Nanobody recognition of a clostridial HPt domain-containing protein

The target was an HPt domain-containing protein from Clostridia.

Target sequence: MDLNTILELKGAGVDIEGALRRFSGNSVLYEKFLKKFLTDSTFSQITKAFEGENREDALMATHTLKGVTANLGMDRLFNISSFMVDHIRADRFDEAAGAYPELEKAYKEICRILAND

Starting nanobody, numbered sequentially along the chain: EVQLVESGGGLVQPGGSLRLSCAASGRTFFIDAMAWYRQAPGKGRELVAGIAARIFDFYADSVKGRFTISRDNAKNTLYLQMNSLRPEDTAVYYCVASTKPGIVGGNARPEDFDYWGQGTLVTVSS

The predicted pose of the binder on its target:
């Protein structure tokens, strides 16, 4: 992963150093998972679930994104998805749905950075 | 509480294939990572393959290219497709799960997993 991509990810709030500690310094594996994140369907499942007002699918897909972003150090996405999971579980689906535009914006920024590497 | 039940073990010839299944029940929503460990007679527990954060598959070098891990989140079931089996793959295979985030590839250790199945025996012999 080149230096410009590292700097852009850090500027977008990605805690790369924290993530690499979880990977025991294995940057090759970290980069593999970053590429998986770029091609994975989890975000499209979140979109579909909220468009269809499907609480169970929204909970599952949003919880998956929360775990993914926790592992990769994507703190902004983690915080937004954690908020959304908590609200869906508390039977406040509309408040979780209200956070979707912010989640989408953060997601697209990370994907833009990863796709340009 | 999470319960894990393995199935699909058995006797198979070298070069053969088996598919292991692990059904998870109980509080499965909180599961972050699932994996397969194996223990050959007289040896320690060895990571075979895992899935972190429901989507990140990882493999031990000894099985890479021969084994495929997958997870059906709707059925809460973990699978291990084992191809091109060798006598050294003979072991009891354990399904394991953790609710802790941050369990990935090379740093996954047996003590990182809170839940263990009873195991299923795989024997690869002529």
């Amino acid at each position: 992963m080149d230096l410009n991509t590292i700097l852009e990810l850090k500027g977008a709030g990605v805690d790369i150093e924290g993530a690499l500690r979880r990977f025991s310094g294995n940057s090759v594996l970290y980069e593999k998972f970053l590429k998986k994140f770029l091609t994975d369907s989890t975000f499209s499942q979140i979109t579909k679930a909220f468009e269809g007002e499907n609480r169970e699918d929204a909970l599952m897909a949003t919880h998956t994104l929360k775990g993914v972003t926790a592992n990769l150090g994507m703190d902004r996405l983690f915080n937004i998805s954690s908020f959304m999971v908590d609200h869906i579980r508390a039977d406040r689906f509309d408040e979780a749905a209200g956070a979707y535009p912010e989640l989408e914006k953060a997601y697209k920024e990370i994907c833009r950075i990863l796709a340009n590497d | 509480e999470v319960q894990l039940v393995e199935s699909g073990g058995g006797l198979v010839q070298p070069g053969g294939s088996l598919r292991l299944s692990c059904a998870a029940s109980g509080r499965t929503f909180f599961i972050d990572a699932m994996a397969w460990y194996r223990q050959a007679p007289g040896k320690g527990r060895e990571l075979v393959a895992g899935i972190a954060a429901r989507i990140f598959d990882f493999y031990a070098d000894s099985v890479k290219g021969r084994f495929t891990i997958s997870r059906d989140n709707a059925k809460n079931t973990l699978y291990l497709q084992m191809n091109s089996l060798r006598p050294e793959d003979t072991a009891v295979y354990y399904c394991v799960a953790s609710t802790k985030p941050g369990i990935v590839g090379g740093n996954a250790r047996p003590e990182d997993f809170d839940y263990w199945g009873q195991g299923t025996l795989v024997t690869v012999s002529s």

All structures and outcomes described here were predicted, and none was measured.

1. The first variant was D32->Y + A53->P + D57->V + V104->Y. Binder A53 had rested on target G67 and V68, and V104 on target F23 and F33, while both aspartates made only glancing contact. Predicted affinity was much lower than for the start, which remained the running best. No reliable pose emerged, so no single edit could be blamed.

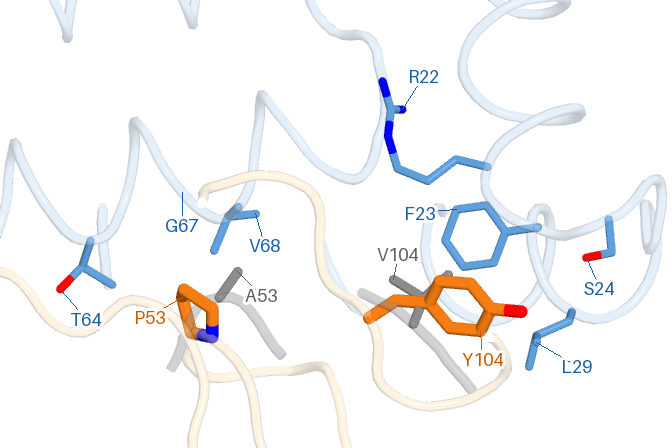
V104->Y and A53->P near target F23, L29, G67 and V68, with old side chains gray, new ones orange and target residues blue. These views use one predicted model apiece and draw its polar contacts as dashes; the text counts only contacts that most of the models share.

2. Next came F29->V + R54->Y + V104->D + G106->Y. Binder F29 had lain against target L59, H63 and R89, R54 against target T64, and V104 against target F23 and F33; G106 had no stable partner. This variant was a poorer predicted binder. The pose shifted: Y54 met target T64 and G67, D104 moved to target L29, V29 lost contact, and binder A53 and F56 left target V68. Reduced hydrophobic packing was a likely cause.

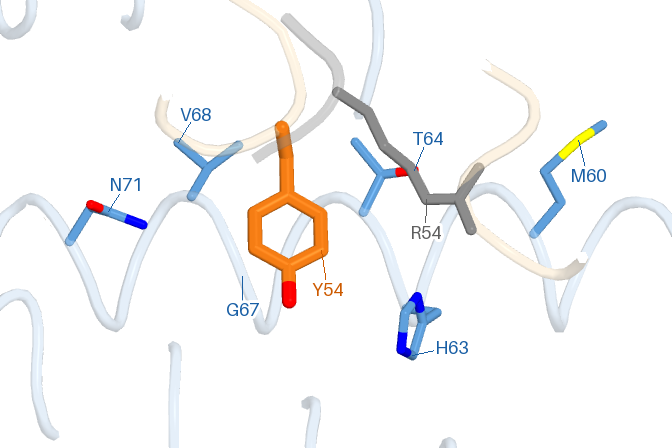
R54->Y beside target H63, T64 and G67.

3. F56->Y + P101->A + I103->N altered a CDR2 ring seated among target F33, K36, V68 and L72. In CDR3, P101 had made no lasting contact and I103 had grazed target N71. The combination was predicted to be very harmful. The complex could not be modelled with confidence, leaving the cause open.

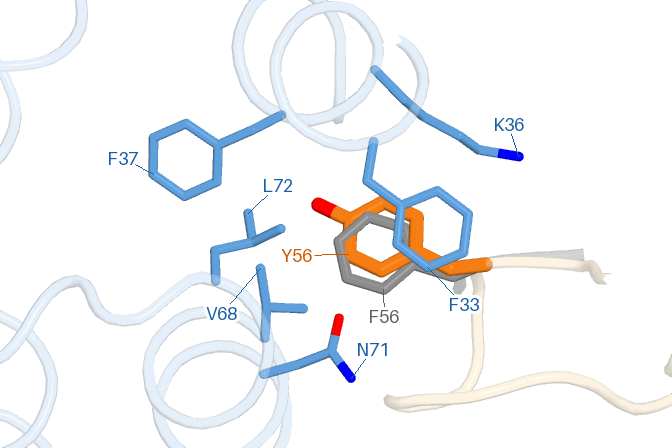
F56->Y among target F33, K36, V68 and L72.

4. A53->F + V104->F + G106->I enlarged three residues. A53 had touched target G67 and V68, V104 had touched target F23 and F33, and G106 had been free. Predicted affinity was higher, and this became the running best. F53 lay on target G67, while F104 and I106 found no steady partner. In a shifted pose, binder F29 moved to target M60 and binder F30 gained target L59 and H63. A glycine leaves room on a helix for a ring, which may have favored F53, although its effect was not isolated.

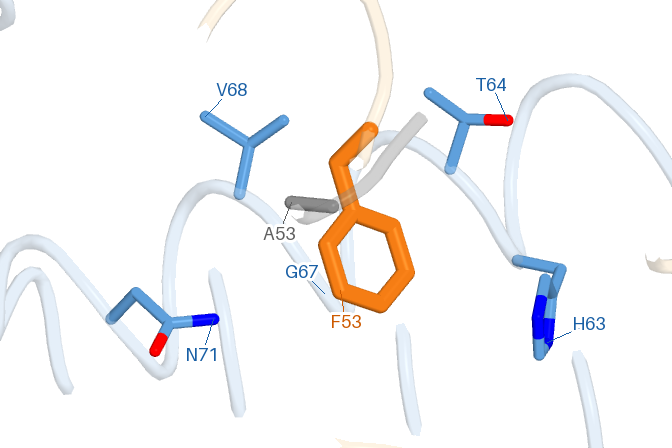
A53->F beside target T64, G67 and V68.

5. On this background came D32->H + I55->W + F56->L. D32 had hydrogen-bonded to target H63, I55 had packed against target K36 and D40, and F56 had occupied a patch formed by target F23, F33, V68, N71 and L72. The result was a far poorer predicted binder. H32 kept the hydrogen bond, but W55 turned toward target F33 and V68, L56 missed target L72, and binder F30 lost its packing. The redistributed bulk probably fitted the patch less well.

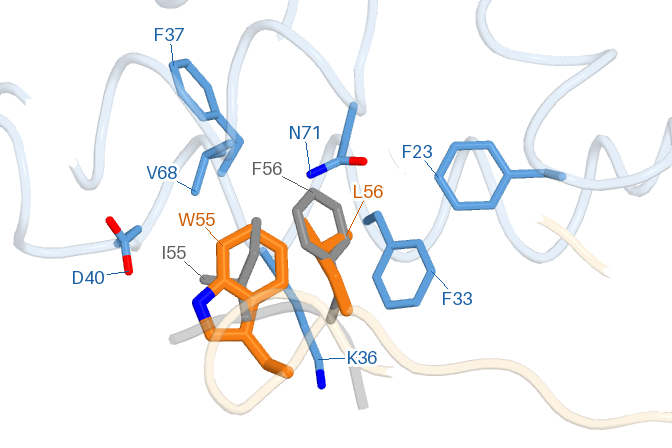
F56->L and I55->W near target F23, F33, K36 and V68.

6. F29->M + F30->V + F56->Y replaced three phenylalanines. F29 had covered target L59 and M60, F30 target L59 and H63, and F56 the hydrophobic patch. Predicted affinity was far lower. With no dependable pose, the contacts offered no explanation.

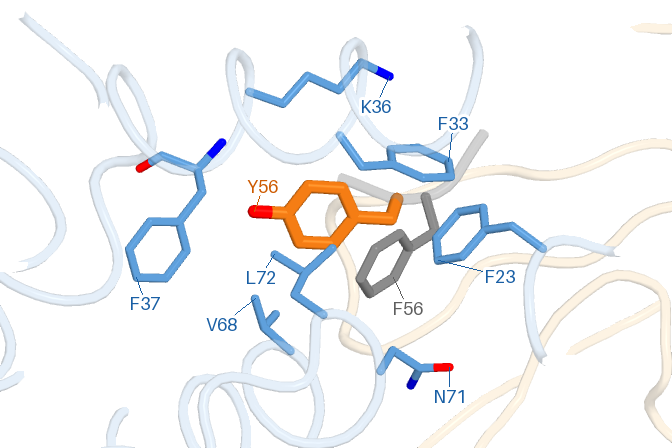
F56->Y with target F23, F33, V68 and L72.

7. F29->Y + F30->P + F56->R + I103->R changed the same three rings along with I103, which had leaned on target F23 and N71. Together the edits were predicted to be severely harmful. No convincing pose was found; placing two positive charges at a largely nonpolar patch was plausibly costly.

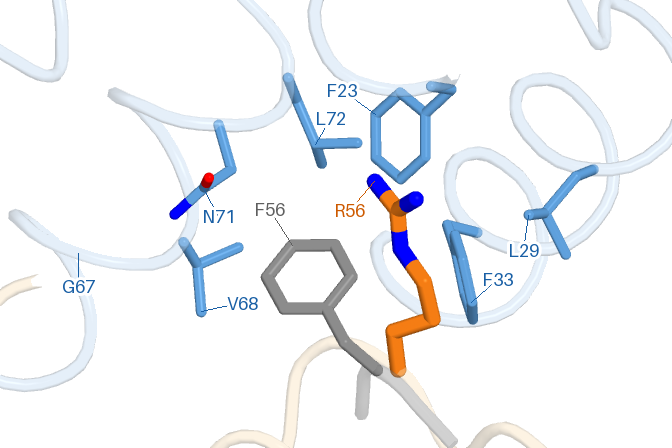
F56->R, laid onto the earlier design's pose, near target F23, F33 and V68.

8. In I55->M + D57->Q + I103->Q, the edits fell on I55, beside target K36 and D40; D57, salt-bridged to target K32 and K36; and I103, against target F23 and N71. The variant was a much poorer predicted binder. Its placement was uncertain, but neutral glutamine cannot form the salt bridges, which may have contributed.

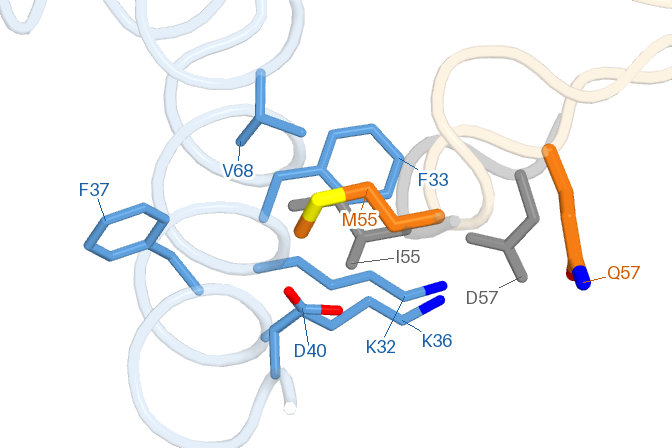
I55->M and D57->Q near target K32, K36 and D40.

9. F56->Y + K100->R + P101->A + I103->N again changed F56 in the hydrophobic patch and I103 at target F23 and N71; K100 and P101 had no stable partners. This was a better predicted binder and became the running best. Y56 hydrogen-bonded to target D40, the backbones of A101 and N103 bonded to target N71, and N103 also bonded to the backbone of target R22. Binder F104 now filled the patch that F56 had held. Three of these edits had made up variant 3, so their value apparently depended on the edits inherited from variant 4, on R100, or on both.

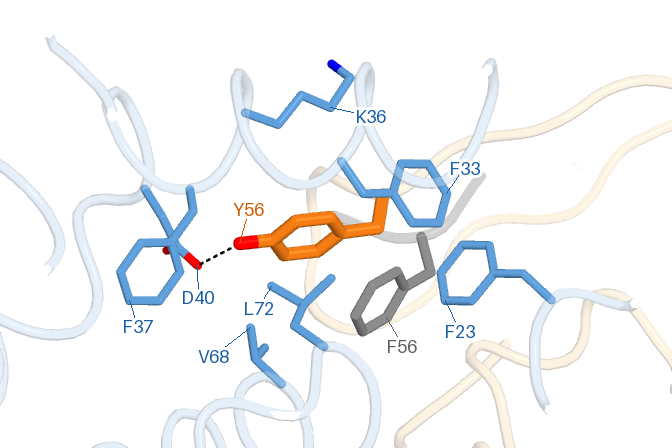
F56->Y among target F33, K36, D40 and V68.

10. F29->Y + F104->I + R109->P followed. F29 had touched target M60, F104 had spanned target F23, F33, V68, N71 and L72, and R109 had no steady contact. Predicted affinity was essentially unchanged, and variant 9 stayed the running best. I104 kept only target F33 and N71, adding a backbone hydrogen bond to the latter, while Y29 bonded to target E56. The polar gains may have offset the lost packing.

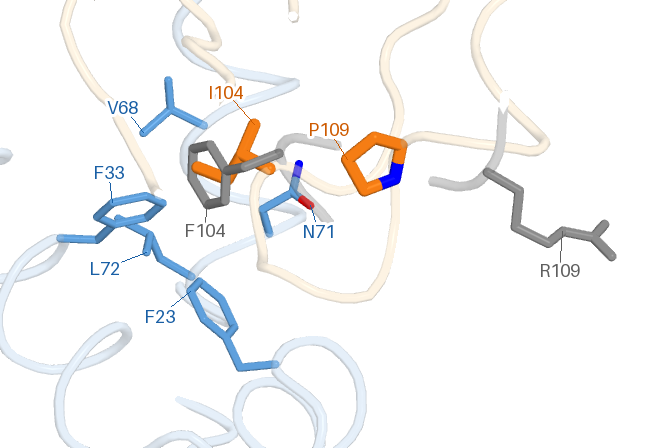
F104->I and R109->P, shown with target F23, F33 and N71.

11. F53->G + Y56->L + N103->V replaced a ring lying on target T64, G67 and V68, the tyrosine bonded to target D40, and the asparagine bonded to target R22 and N71. Predicted affinity was much lower. G53 and V103 only brushed the target, L56 made no bond to D40, and binder D57 lost its hold on target K32. The combined loss of packing and polar bonds probably accounted for the drop.

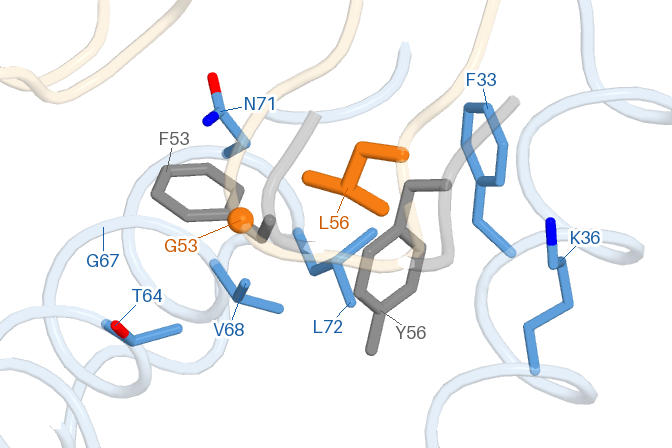
Y56->L and F53->G near target F33, T64, G67 and V68.

12. The next variant was R54->K + I55->T + A101->P + F104->Y. R54 had bonded to target D40 and T42, the backbones of I55 and A101 to target K36 and N71 respectively, and F104 had filled the patch. The set was predicted to be very harmful. No pose was trustworthy, but proline may have disturbed the backbone at N71, and a hydroxyl may have suited the patch poorly.

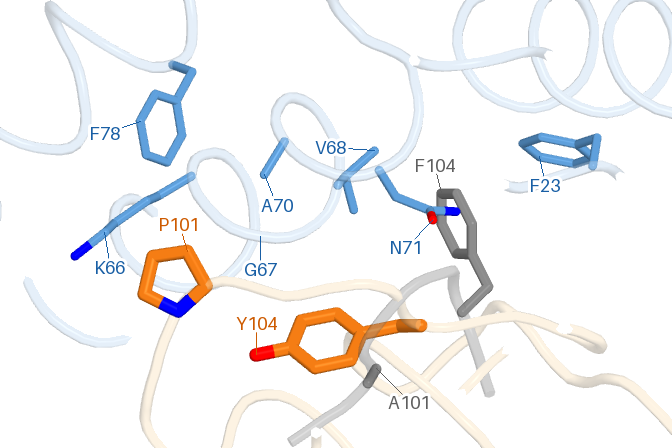
F104->Y and A101->P near target F23, V68 and N71.

13. D32->N + F53->V + R54->S + I55->T altered the partner of target H63 and a CDR2 stretch that had contacted target K36, D40, T42, T64, G67 and V68. A far poorer predicted binder resulted. It had no well-defined pose; three smaller side chains perhaps left CDR2 too little surface to pack.

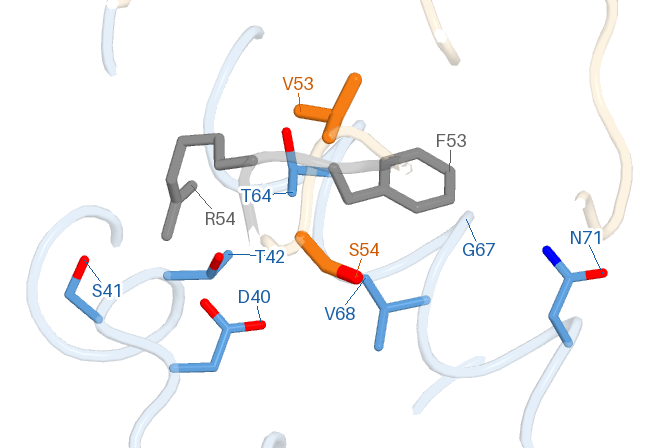
F53->V and R54->S, laid onto the earlier design's pose, near target D40, T42, T64 and G67.

14. F30->N + I55->D + F104->Y put more polar groups where F30 had met target L59 and H63, I55 target K36 and D40, and F104 the patch. Predicted affinity was far lower. The binding mode was unresolved, though repulsion between binder D55 and target D40 was one possible cause.

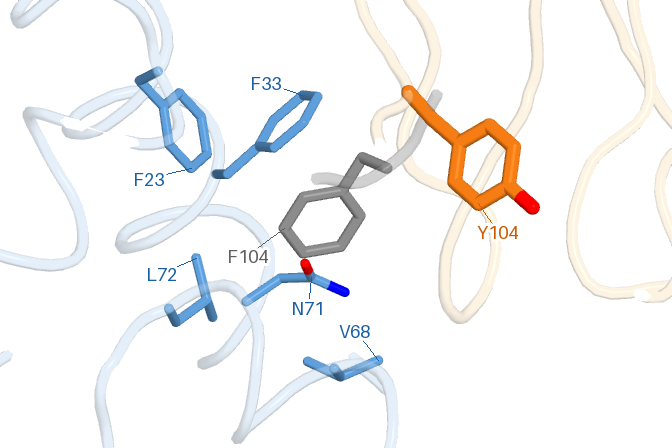
F104->Y, superimposed on the earlier design's pose, among target F23, F33, V68 and L72.

15. F30->Y + F53->N + N103->L changed the ring on target L59 and H63, the ring over target G67, and the residue bonded to target R22. These edits were predicted to be strongly harmful. No credible complex emerged. As in variant 11, losing both the ring at binder position 53 and the amide at 103 may have mattered.

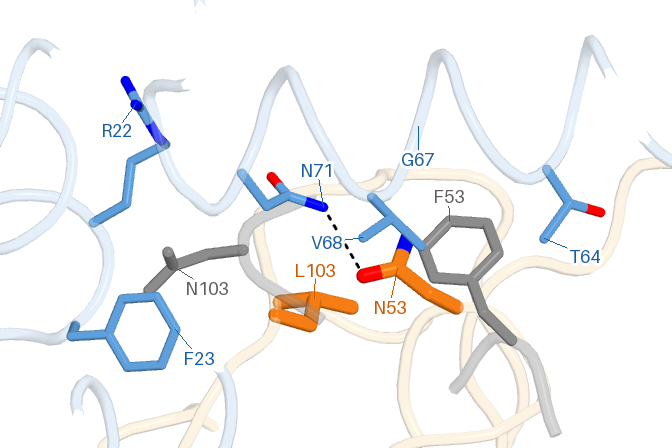
F53->N and N103->L near target R22, F23, G67 and N71.

16. With F30->I + I55->R + F104->L, the binder's contacts at target L59 and H63, at target K36 and D40, and in the patch were edited again. This was a much poorer predicted binder, with no reliable pose. Since variant 10 had tolerated an aliphatic residue at 104, suspicion fell more on arginine beside target K36, without proof.

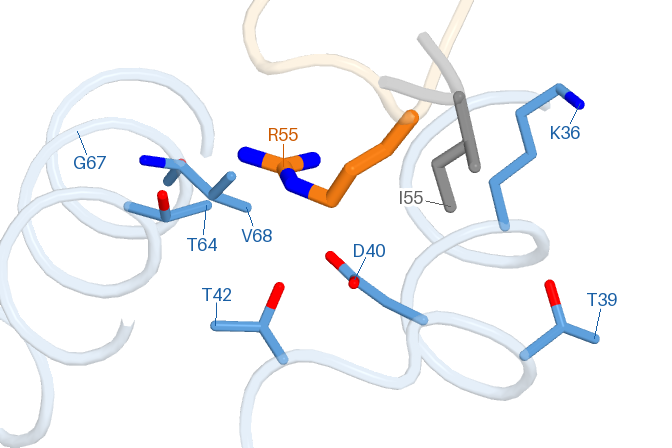
I55->R, laid onto the earlier design's pose, near target K36, T39 and D40.

17. F29->S + F30->Y + F113->Y replaced F29 on target M60, F30 on target L59 and H63, and F113, which had no steady contact. The edits were predicted to be helpful, giving a new running best. S29 only grazed M60, neither tyrosine engaged the target steadily, and binder N107 lost a hydrogen bond to target S24. The contacts did not explain the gain.

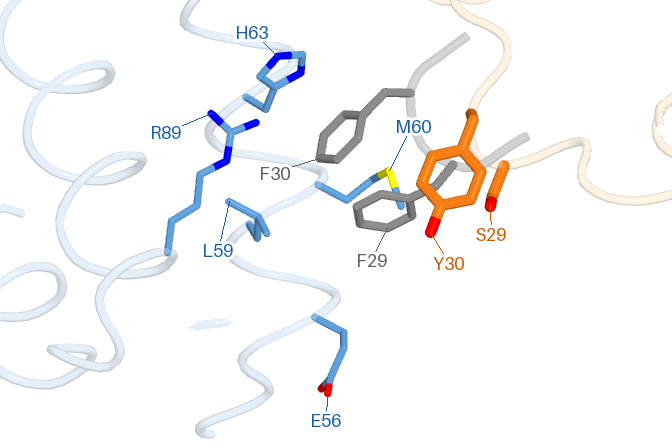
F29->S and F30->Y near target L59, M60 and H63.

18. I55->R + D57->H + F104->R changed the residue packed against target K36 and D40, the aspartate paired with target K32 and K36, and the ring in the patch. Predicted affinity was much lower than for variant 17. The nanobody could not be placed confidently; lost salt bridges and a charge at the nonpolar patch were plausible reasons.

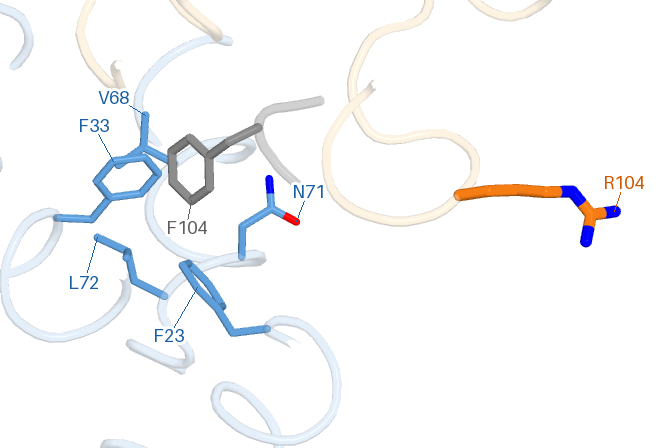
F104->R, superimposed on the earlier design's pose, among target F23, F33, V68 and L72.

The overall best was variant 17, which combined the edits of variants 4, 9 and 17. It was a far better predicted binder than the start, with a confidently modelled interface.

Final sequence: EVQLVESGGGLVQPGGSLRLSCAASGRTSYIDAMAWYRQAPGKGRELVAGIAFRIYDFYADSVKGRFTISRDNAKNTLYLQMNSLRPEDTAVYYCVASTRAGNFGINARPEDYDYWGQGTLVTVSS

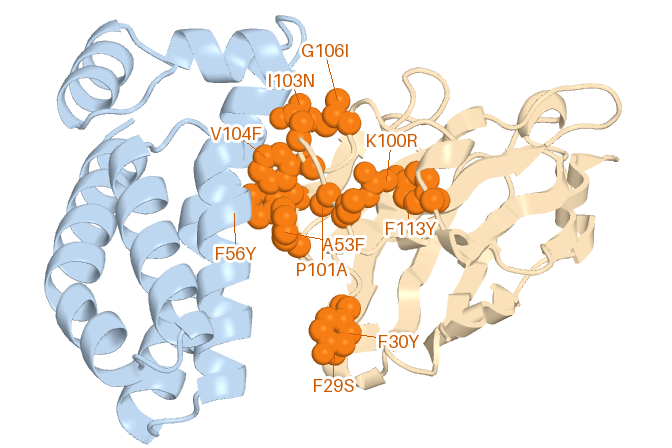
The whole final complex, with the target pale blue, the binder pale orange and side chains that differ from the start as orange spheres.

The predictions favored an interface carried by CDR2 and CDR3. Its nonpolar part comprised binder F53 over target G67, binder F104 in the patch of target F23, F33, V68, N71 and L72, and binder F58 and I106 around target L29. Binder I55 packed against target K36 and D40. The favored polar residues were binder Y56, bonded to target D40; binder D57, paired with target K32 and K36; and binder N103, bonded to target R22 and N71. Y56 and N103 were favored only alongside other edits, whereas packing by binder positions 29 and 30 appeared dispensable.

Because edits always came in groups, the cautions are inferences. The predictions disfavored replacing binder I55, removing the charge of D57, shrinking F53, exchanging N103 for a nonpolar residue, and putting a charge or hydroxyl at position 104.